Mutating a nanobody against a Clostridium DUF2577 domain-containing protein

Target, a DUF2577 domain-containing protein from Clostridium: MDPYAKIIHSMRRQGAKNNPPGIYIGTITSPPPNLVIQVDDMPLYKDDILIADYLLSGYSRQVTITGGEGTAIEATNSDLNEGDTVVLMPTIDMQTWILLCKAVSL

Starting nanobody binder, numbered sequentially along the chain: QVQLQESGGGLVMTGGSLRLSCAVSGRTSNIKIFAWFRQAPGKEREFVSGMRAKYDYTYSADSVKDRFTISRDKTKNTVYLQMNSLKPEDTAVYYCAARRSLLGFFFKPDDAYDYWGQGTQVTVSS

Co-folded model of the target and the binder:
């Protein structure tokens, strides 16, 4: 391989390593409490994952009711099930992955 | 800082078995994956088998998945590659490798691995 081609290949590999982490798609293979999410060749286990709190069963928040007085509690009925497609984003060190949302195909 | 040292290579007949060892020393708390790679003469280094360091999950290249098994003994700080039903095409230098990241969710790319051993020769004769 000529020396300029070697340099170009090295720059491409180093550039890819320095790119910001992207968005990844995974599949739930085991639901909570023993969560496992498969991404390509790699299983992610619950110690590898931080879950957005609104995805947890029983998540709730206060909301202000427009046109009325007082507040109400909004609770989620969203569940994480085996076979669900999910979206993940890594931390900078690539050792922890944040589970952002479920996704569906139409 | 992790140091990896392979052993157990040698000459073996076609159909035989061999177990490679990788002694692991240093701080392993941040290691996510241990793997074996190999490089045959005139070929690029290729992935053989890998495992999650903390979990009971392994992933092997299709060419070896029914014949080779990666494992780890945490008490001995040693990673193994059990190679069965060896073929002449398995002849290569075998490298132990370790990585700290789950980047790309792939075991195979060798540039994802941070630590490498010096290699051990495996030769399979007819």
């Amino acid at each position: 391989m000529d020396p300029y081609a070697k340099i170009i290949h090295s720059m491409r590999r180093q550039g890819a390593k320095n790119n910001p982490p992207g968005i990844y798609i995974g599949t739930i293979t085991s639901p909570p409490p023993n969560l496992v999410i498969q991404v390509d060749d790699m299983p992610l286990y619950k110690d590898d994952i931080l879950i957005a709190d609104y995805l947890l069963s029983g998540y709730s928040r206060q909301v202000t009711i427009t046109g009325g007085e007082g507040t109400a509690i909004e609770a989620t009925n969203s569940d994480l099930n085996e076979g669900d497609t999910v979206v993940l984003m890594p931390t900078i060190d690539m050792q922890t992955w944040i589970l952002l949302c479920k996704a569906v195909s139409l | 800082q992790v140091q990896l040292q392979e052993s157990g290579g040698g000459l073996v007949m076609t159909g035989g078995s061999l177990r490679l060892s990788c002694a692991v020393s240093g701080r392993t708390s941040n290691i996510k994956i241990f793997a074996w790679f190999r490089q045959a003469p005139g070929k690029e280094r290729e992935f053989v088998s890998g495992m999650r360091a903390k979990y009971d999950y392994t992933y092997s290249a299709d060419s070896v998945k029914d014949r080779f098994t990666i494992s780890r003994d945490k008490t001995k700080n040693t990673v193994y590659l059990q190679m069965n039903s060896l073929k002449p095409e398995d002849t290569a230098v075998y490298y132990c490798a370790a990585r700290r990241s789950l980047l790309g969710f792939f075991f195979k790319p060798d540039d994802a691995y941070d630590y490498w051993g010096q290699g051990t020769q495996v030769t399979v004769s007819s």

All structures and binding effects here were computed rather than measured.

With Tyr57Leu applied to the binder, predicted binding was reduced. Tyr57, in CDR2, had rested against target Pro43 and hydrogen-bonded to the backbone of target Asp41. The variant could not be placed reliably, but leucine has neither a flat ring nor a hydroxyl, which may explain the loss.

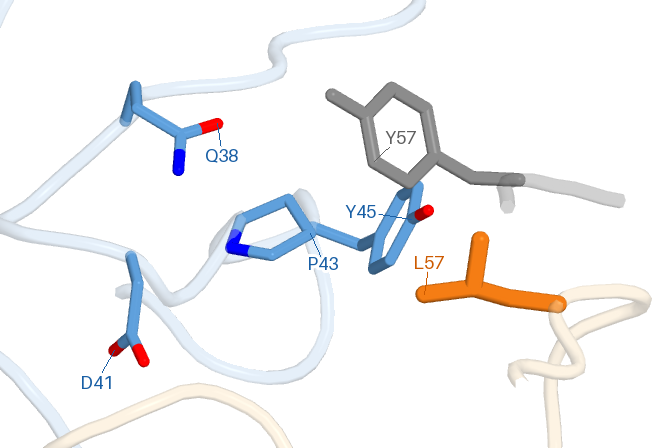
Tyr57Leu near target Asp41 and Pro43, with the old side chain gray, the new one orange and target residues blue. These views use one predicted model apiece and draw its polar contacts as dashes; only those that persist from model to model count as bonds in the text.

Once Arg52His, Tyr57His and Phe107Ala were introduced together, the nanobody became a weaker predicted binder, with no dependable bound structure. Arg52, in CDR2, had formed a salt bridge with target Asp48, hydrogen-bonded to the Pro43 backbone and lain against Tyr45. Phe107, in CDR3, had covered target Asp41 and Met42. Histidine is shorter than arginine and mostly uncharged, and alanine offers little surface, so any of the three mutations could have contributed.

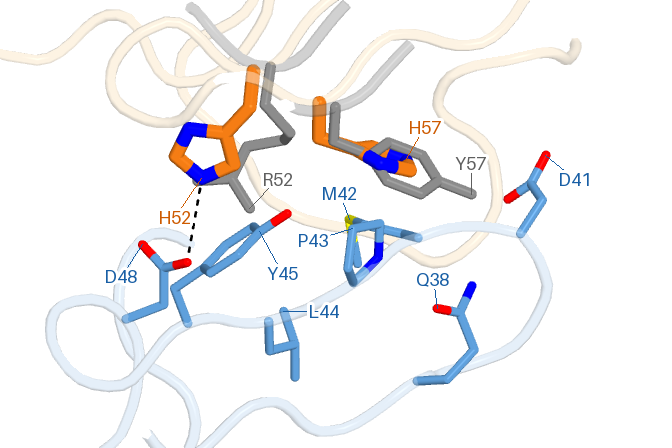
Arg52His and Tyr57His near target Asp41, Pro43, Tyr45 and Asp48.

The combination of Ile33Val, Leu103Pro and Phe106Gly was likely beneficial for binding, and became the best design so far. Val33, in CDR1, kept isoleucine's contact with target Met42. In CDR3, Pro103 only grazed target Met94 and Trp97, whereas leucine had packed against Met94, and position 106 stayed marginal. Binder Phe107 gained packing against target Pro43. Proline and glycine may have reshaped the loop, but no single mutation could be credited.

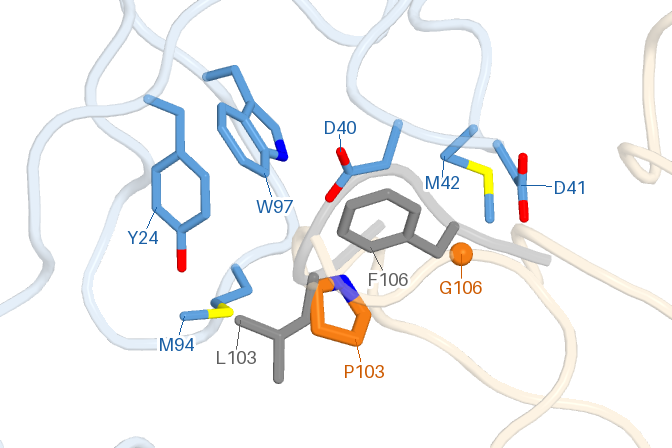
Phe106Gly and Leu103Pro near target Asp41, Met42, Met94 and Trp97.

Binding was evaluated for Tyr57Val, Leu102Ser and Gly104Val, which together hurt predicted binding severely and left the placement uncertain. Leu102, in CDR3, had nestled against target Met42, Leu44 and Asp48, while its backbone hydrogen-bonded to Met94 and Trp97. Small, polar serine would fill this largely hydrophobic site poorly. Valine also removed the binder's ring at 57 and added bulk at 104, close to target Val39 and Asp40, so the cause was not isolated.

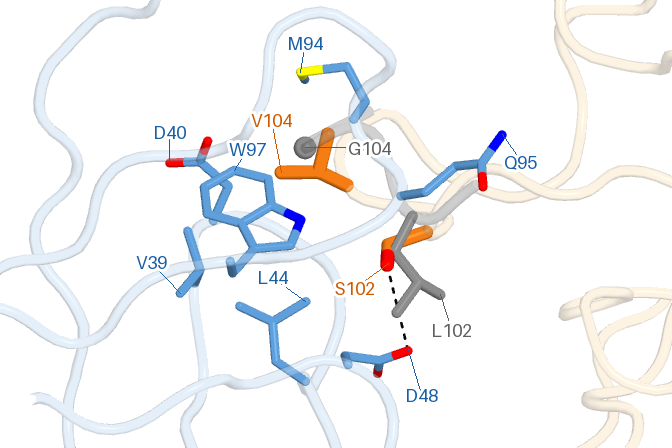
Leu102Ser and Gly104Val near target Val39, Asp40, Leu44 and Trp97.

Modelled binding after Pro103Leu, Phe105Gly and Asp111Gly, all in CDR3, was on par with that of the best design so far. Leu103 restored packing against target Met94, Gly105 gave up the ring's contact with target Arg13, and Gly111 lost faint contacts with target Gln14 and Lys17. These changes may have offset one another or simply mattered little. They were not kept.

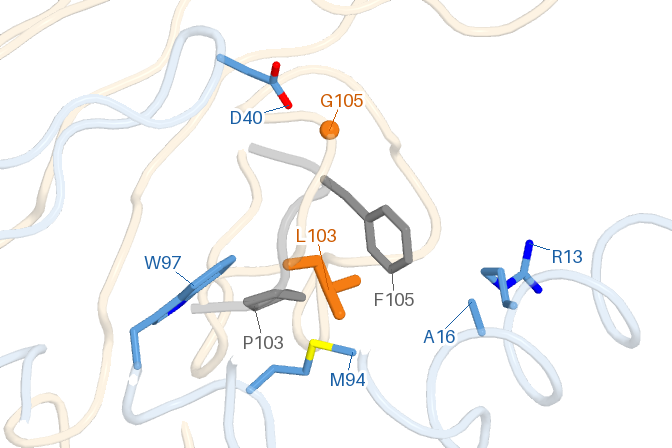
Phe105Gly and Pro103Leu near target Arg13, Asp40 and Met94.

With Asp111Lys applied, binding was presumably maintained, and the mutation was set aside. Aspartate had only brushed target Gln14 and Lys17, and lysine only brushed Ala16. Tolerance of a charge reversal suggested a peripheral position.

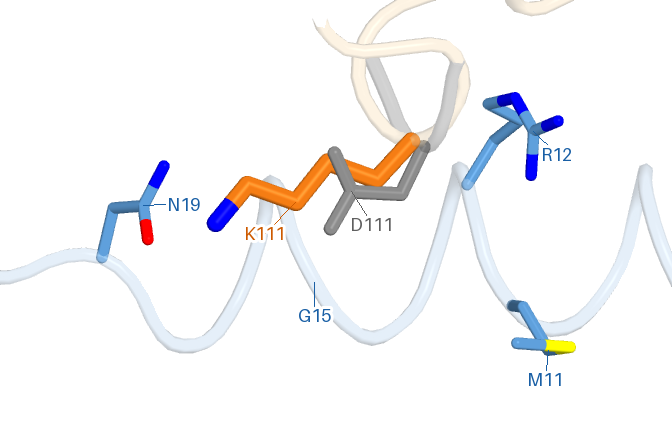
Asp111Lys near target Met11, Arg12, Gly15 and Asn19, with the old binder laid onto the new pose.

Once Tyr59Asn was introduced, the nanobody was predicted to bind neither more tightly nor more weakly, and tyrosine was retained. This CDR2 residue had packed against and hydrogen-bonded to target Asp41, whereas the shorter asparagine made no lasting contact. Binder Val33 and Phe107 also lost some packing. A new backbone hydrogen bond between binder Gly104 and target Asp41 may have compensated.

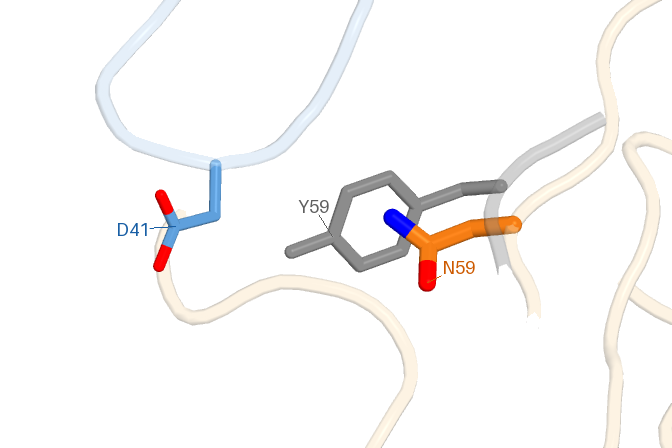
Tyr59Asn beside target Asp41.

Leu102Trp was likely, relative to the best design so far, highly detrimental to binding. No trustworthy complex emerged. The large indole probably could not fit among target Met42, Leu44 and Asp48 while leaving the binder's backbone in reach of Met94 and Trp97.

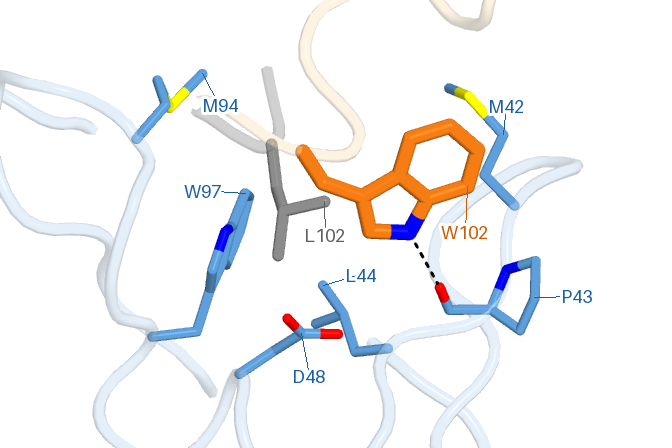
Leu102Trp among target Met42, Leu44, Asp48, Met94 and Trp97.

Binding was evaluated for Lys32His, in CDR1, which hurt it in the prediction. Lysine had formed a salt bridge with target Asp48 and both packed against Gln95 and hydrogen-bonded to its backbone. Histidine made only a hydrogen bond to Gln95. Elsewhere a few contacts appeared, but binder Tyr55 and Tyr59 lost their hydrogen bonds to target Asp47 and Asp41, and Leu102 lost its packing against Met42. Removing the positive charge beside Asp48 was a plausible cause.

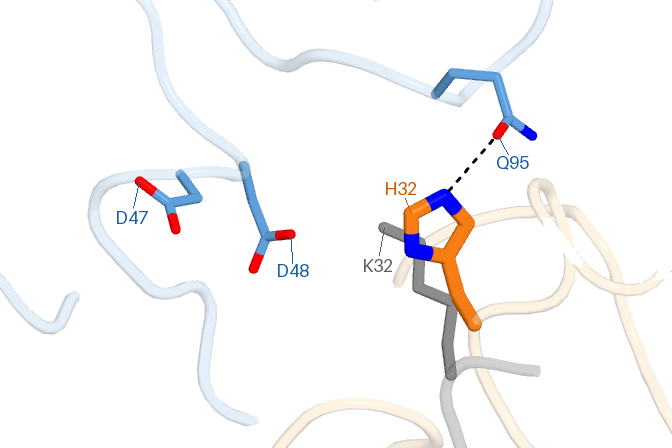
Lys32His near target Asp47, Asp48 and Gln95.

Predicted binding after Arg100Asn, in CDR3, was level with that of the best design so far, which stayed unchanged. Both side chains merely skimmed target Gln95. Binder Lys32 lost its packing against Gln95 and Tyr59 its hydrogen bond to target Asp41, at no evident cost.

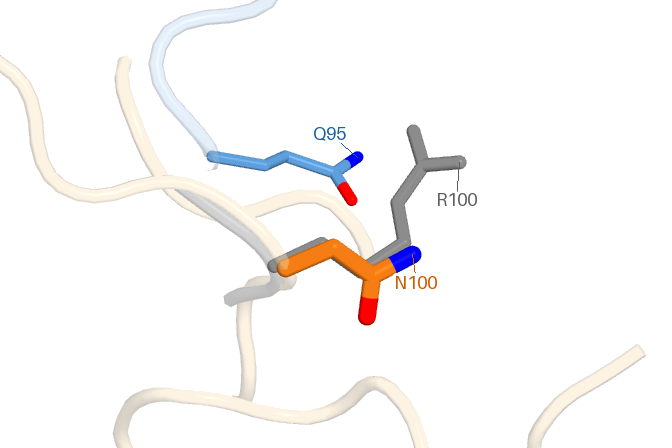
Arg100Asn beside target Gln95.

With Arg99Met applied, binding was presumably enhanced, and this variant became the best design so far. Both residues at this CDR3 position made only glancing contact with target Met42, so direct contacts did not explain the gain. Binder Arg52 gained packing against target Pro43 and Tyr57 a hydrogen bond to Gln38, while Lys32 lost packing against Gln95. An uncharged side chain near hydrophobic Met42 may have let the surrounding loops settle better.

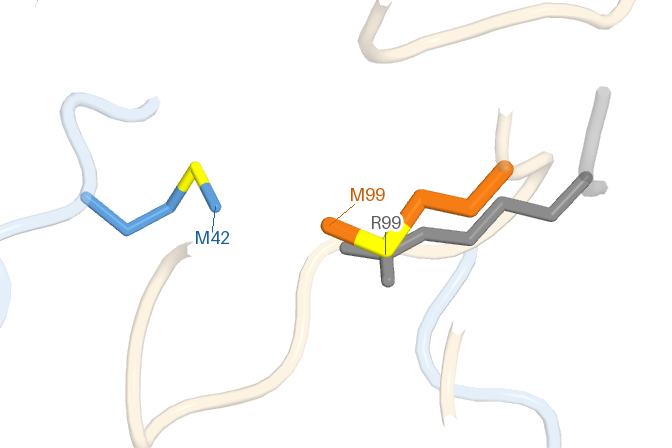
Arg99Met beside target Met42.

Once Arg52Ser, Arg100Ile and Gly104Asn were introduced, the nanobody became a far weaker predicted binder, without a credible placement. Serine could not reproduce Arg52's salt bridge to target Asp48 and was unlikely to reach Pro43 and Tyr45. Binder position 100 had already tolerated asparagine, making 52 a likelier culprit. However, a side chain at 104 might also have crowded target Tyr24, Val39 or Trp97, and the effects could not be separated.

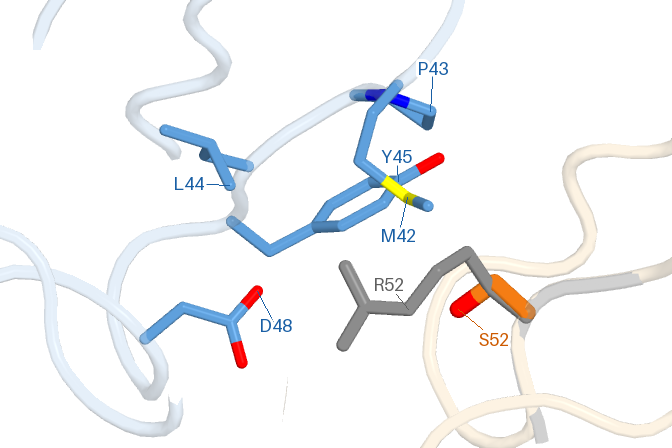
Arg52Ser near target Pro43, Tyr45 and Asp48, with the variant laid onto the earlier design's pose.

Lys32Gly was likely very detrimental to binding, and its bound structure was unresolved. Glycine removed the side chain that paired with target Asp48 and may also have loosened CDR1. Together with the histidine variant, this pointed to a need for a long, positively charged residue here.

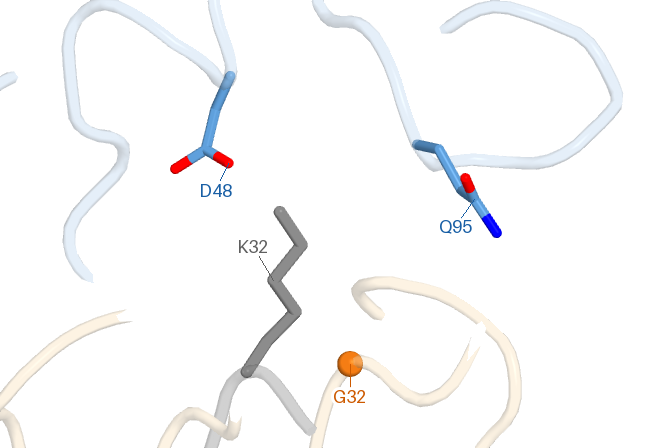
Lys32Gly near target Asp48 and Gln95.

Binding was evaluated for Leu102Phe, which was computed to hurt it. Phenylalanine kept the packing against target Met42, Leu44 and Asp48 and the backbone bond to Met94, but packed against Trp97 instead of hydrogen-bonding to it. Binder Lys32 and Tyr55 gained some packing, while Tyr57 and Tyr59 lost their hydrogen bonds to target Gln38 and Asp41. The ring seemed to fit only by shifting the binder, consistent with the greater harm from the larger tryptophan.

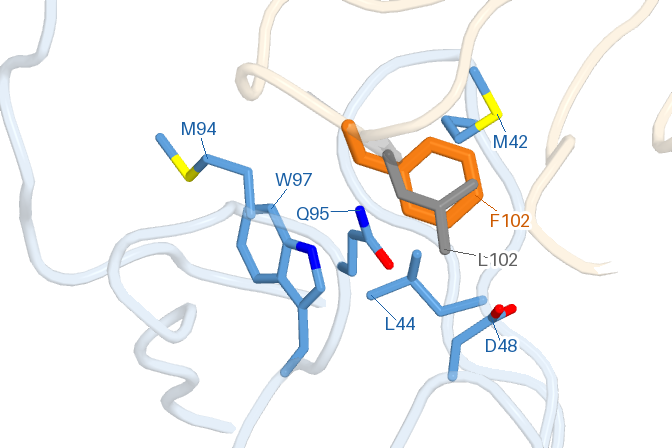
Leu102Phe among target Met42, Leu44, Asp48, Met94 and Trp97.

Modelled binding after Arg100Lys matched that of the best design so far, and arginine stayed. Lysine preserved the charge and the slight contact with target Gln95. As with asparagine, this position appeared to ask little of its side chain.

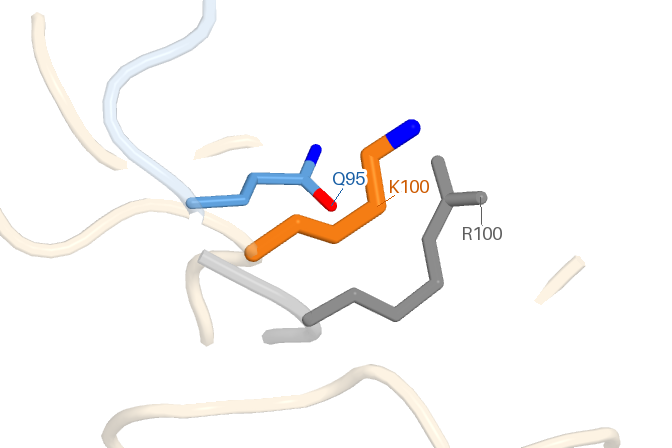
Arg100Lys beside target Gln95.

With Asp111Ile applied, binding was presumably maintained, and the mutation was not adopted. In the best design so far, Asp111 lay against target Arg13 and formed a salt bridge with it, whereas isoleucine made no consistent contact. The aspartate's partners had varied between designs, so this bridge probably contributed little.

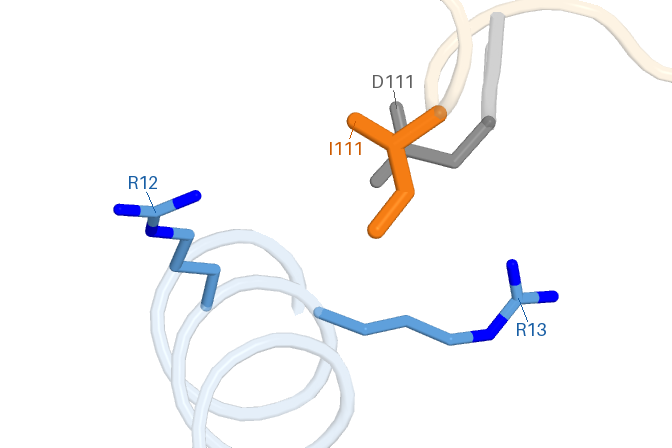
Asp111Ile near target Arg12 and Arg13.

Once Ser101Arg was introduced in CDR3, the nanobody was expected to be neither a tighter nor a weaker binder, so serine remained. Both residues packed against target Met94, and binder Lys32 regained contact with target Gln95. The added charge found no salt bridge, despite the nearby target Asp93.

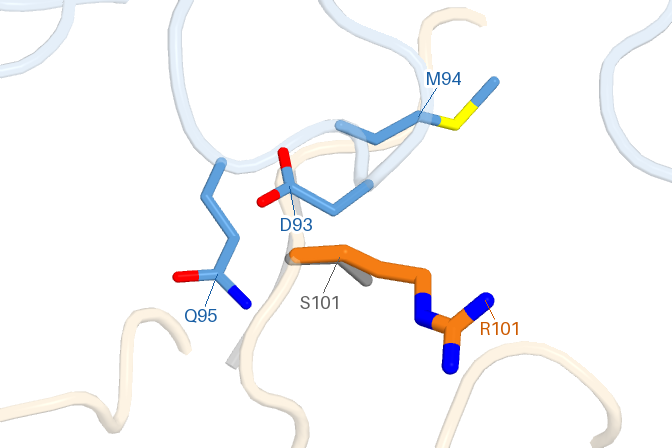
Ser101Arg near target Asp93, Met94 and Gln95.

Asp110Asn, also in CDR3, was likely neutral for binding and was not carried forward. Aspartate had been only loosely in touch with target Arg13, and uncharged asparagine had no stable partner, again suggesting that this edge mattered little.

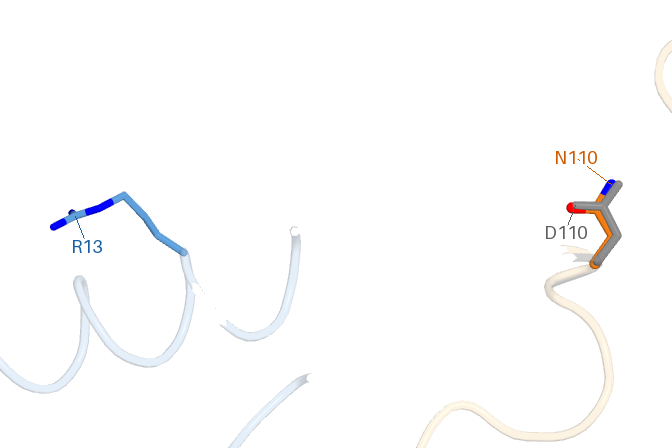
Asp110Asn near target Arg13.

The best design overall carried Ile33Val, Arg99Met, Leu103Pro and Phe106Gly. It was predicted to bind far better than the starting nanobody, with moderate confidence in the modelled interface.

Final sequence: QVQLQESGGGLVMTGGSLRLSCAVSGRTSNIKVFAWFRQAPGKEREFVSGMRAKYDYTYSADSVKDRFTISRDKTKNTVYLQMNSLKPEDTAVYYCAAMRSLPGFGFKPDDAYDYWGQGTQVTVSS

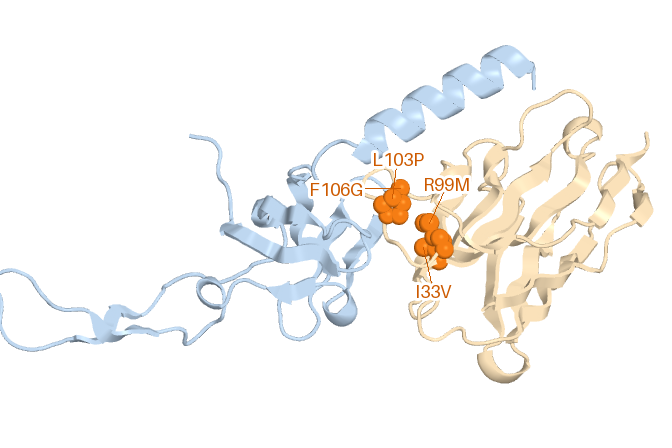
The final complex, with the target pale blue, the binder pale orange and side chains that differ from the start as orange spheres.

For this target, the predictions favored a medium-sized aliphatic residue, leucine, at binder position 102, set against target Met42 and Leu44 with its backbone bonded to Met94 and Trp97. They favored positive charge at target Asp48, supplied by binder Lys32 and probably Arg52, though the latter was never mutated alone. Tyrosine was preferred at binder position 57, over target Pro43, and methionine over arginine at 99. Binder Val33, Tyr55 and Phe107 added contacts around target Met42 to Asp47, but their individual worth was untested, as was that of Gly104, Pro103 and Gly106. Binder positions 59, 100, 101, 110 and 111 tolerated the substitutions tried without gain. The predictions argued against aromatic bulk at 102, removing the charge at 32 and trading the tyrosine at 57 for an aliphatic side chain.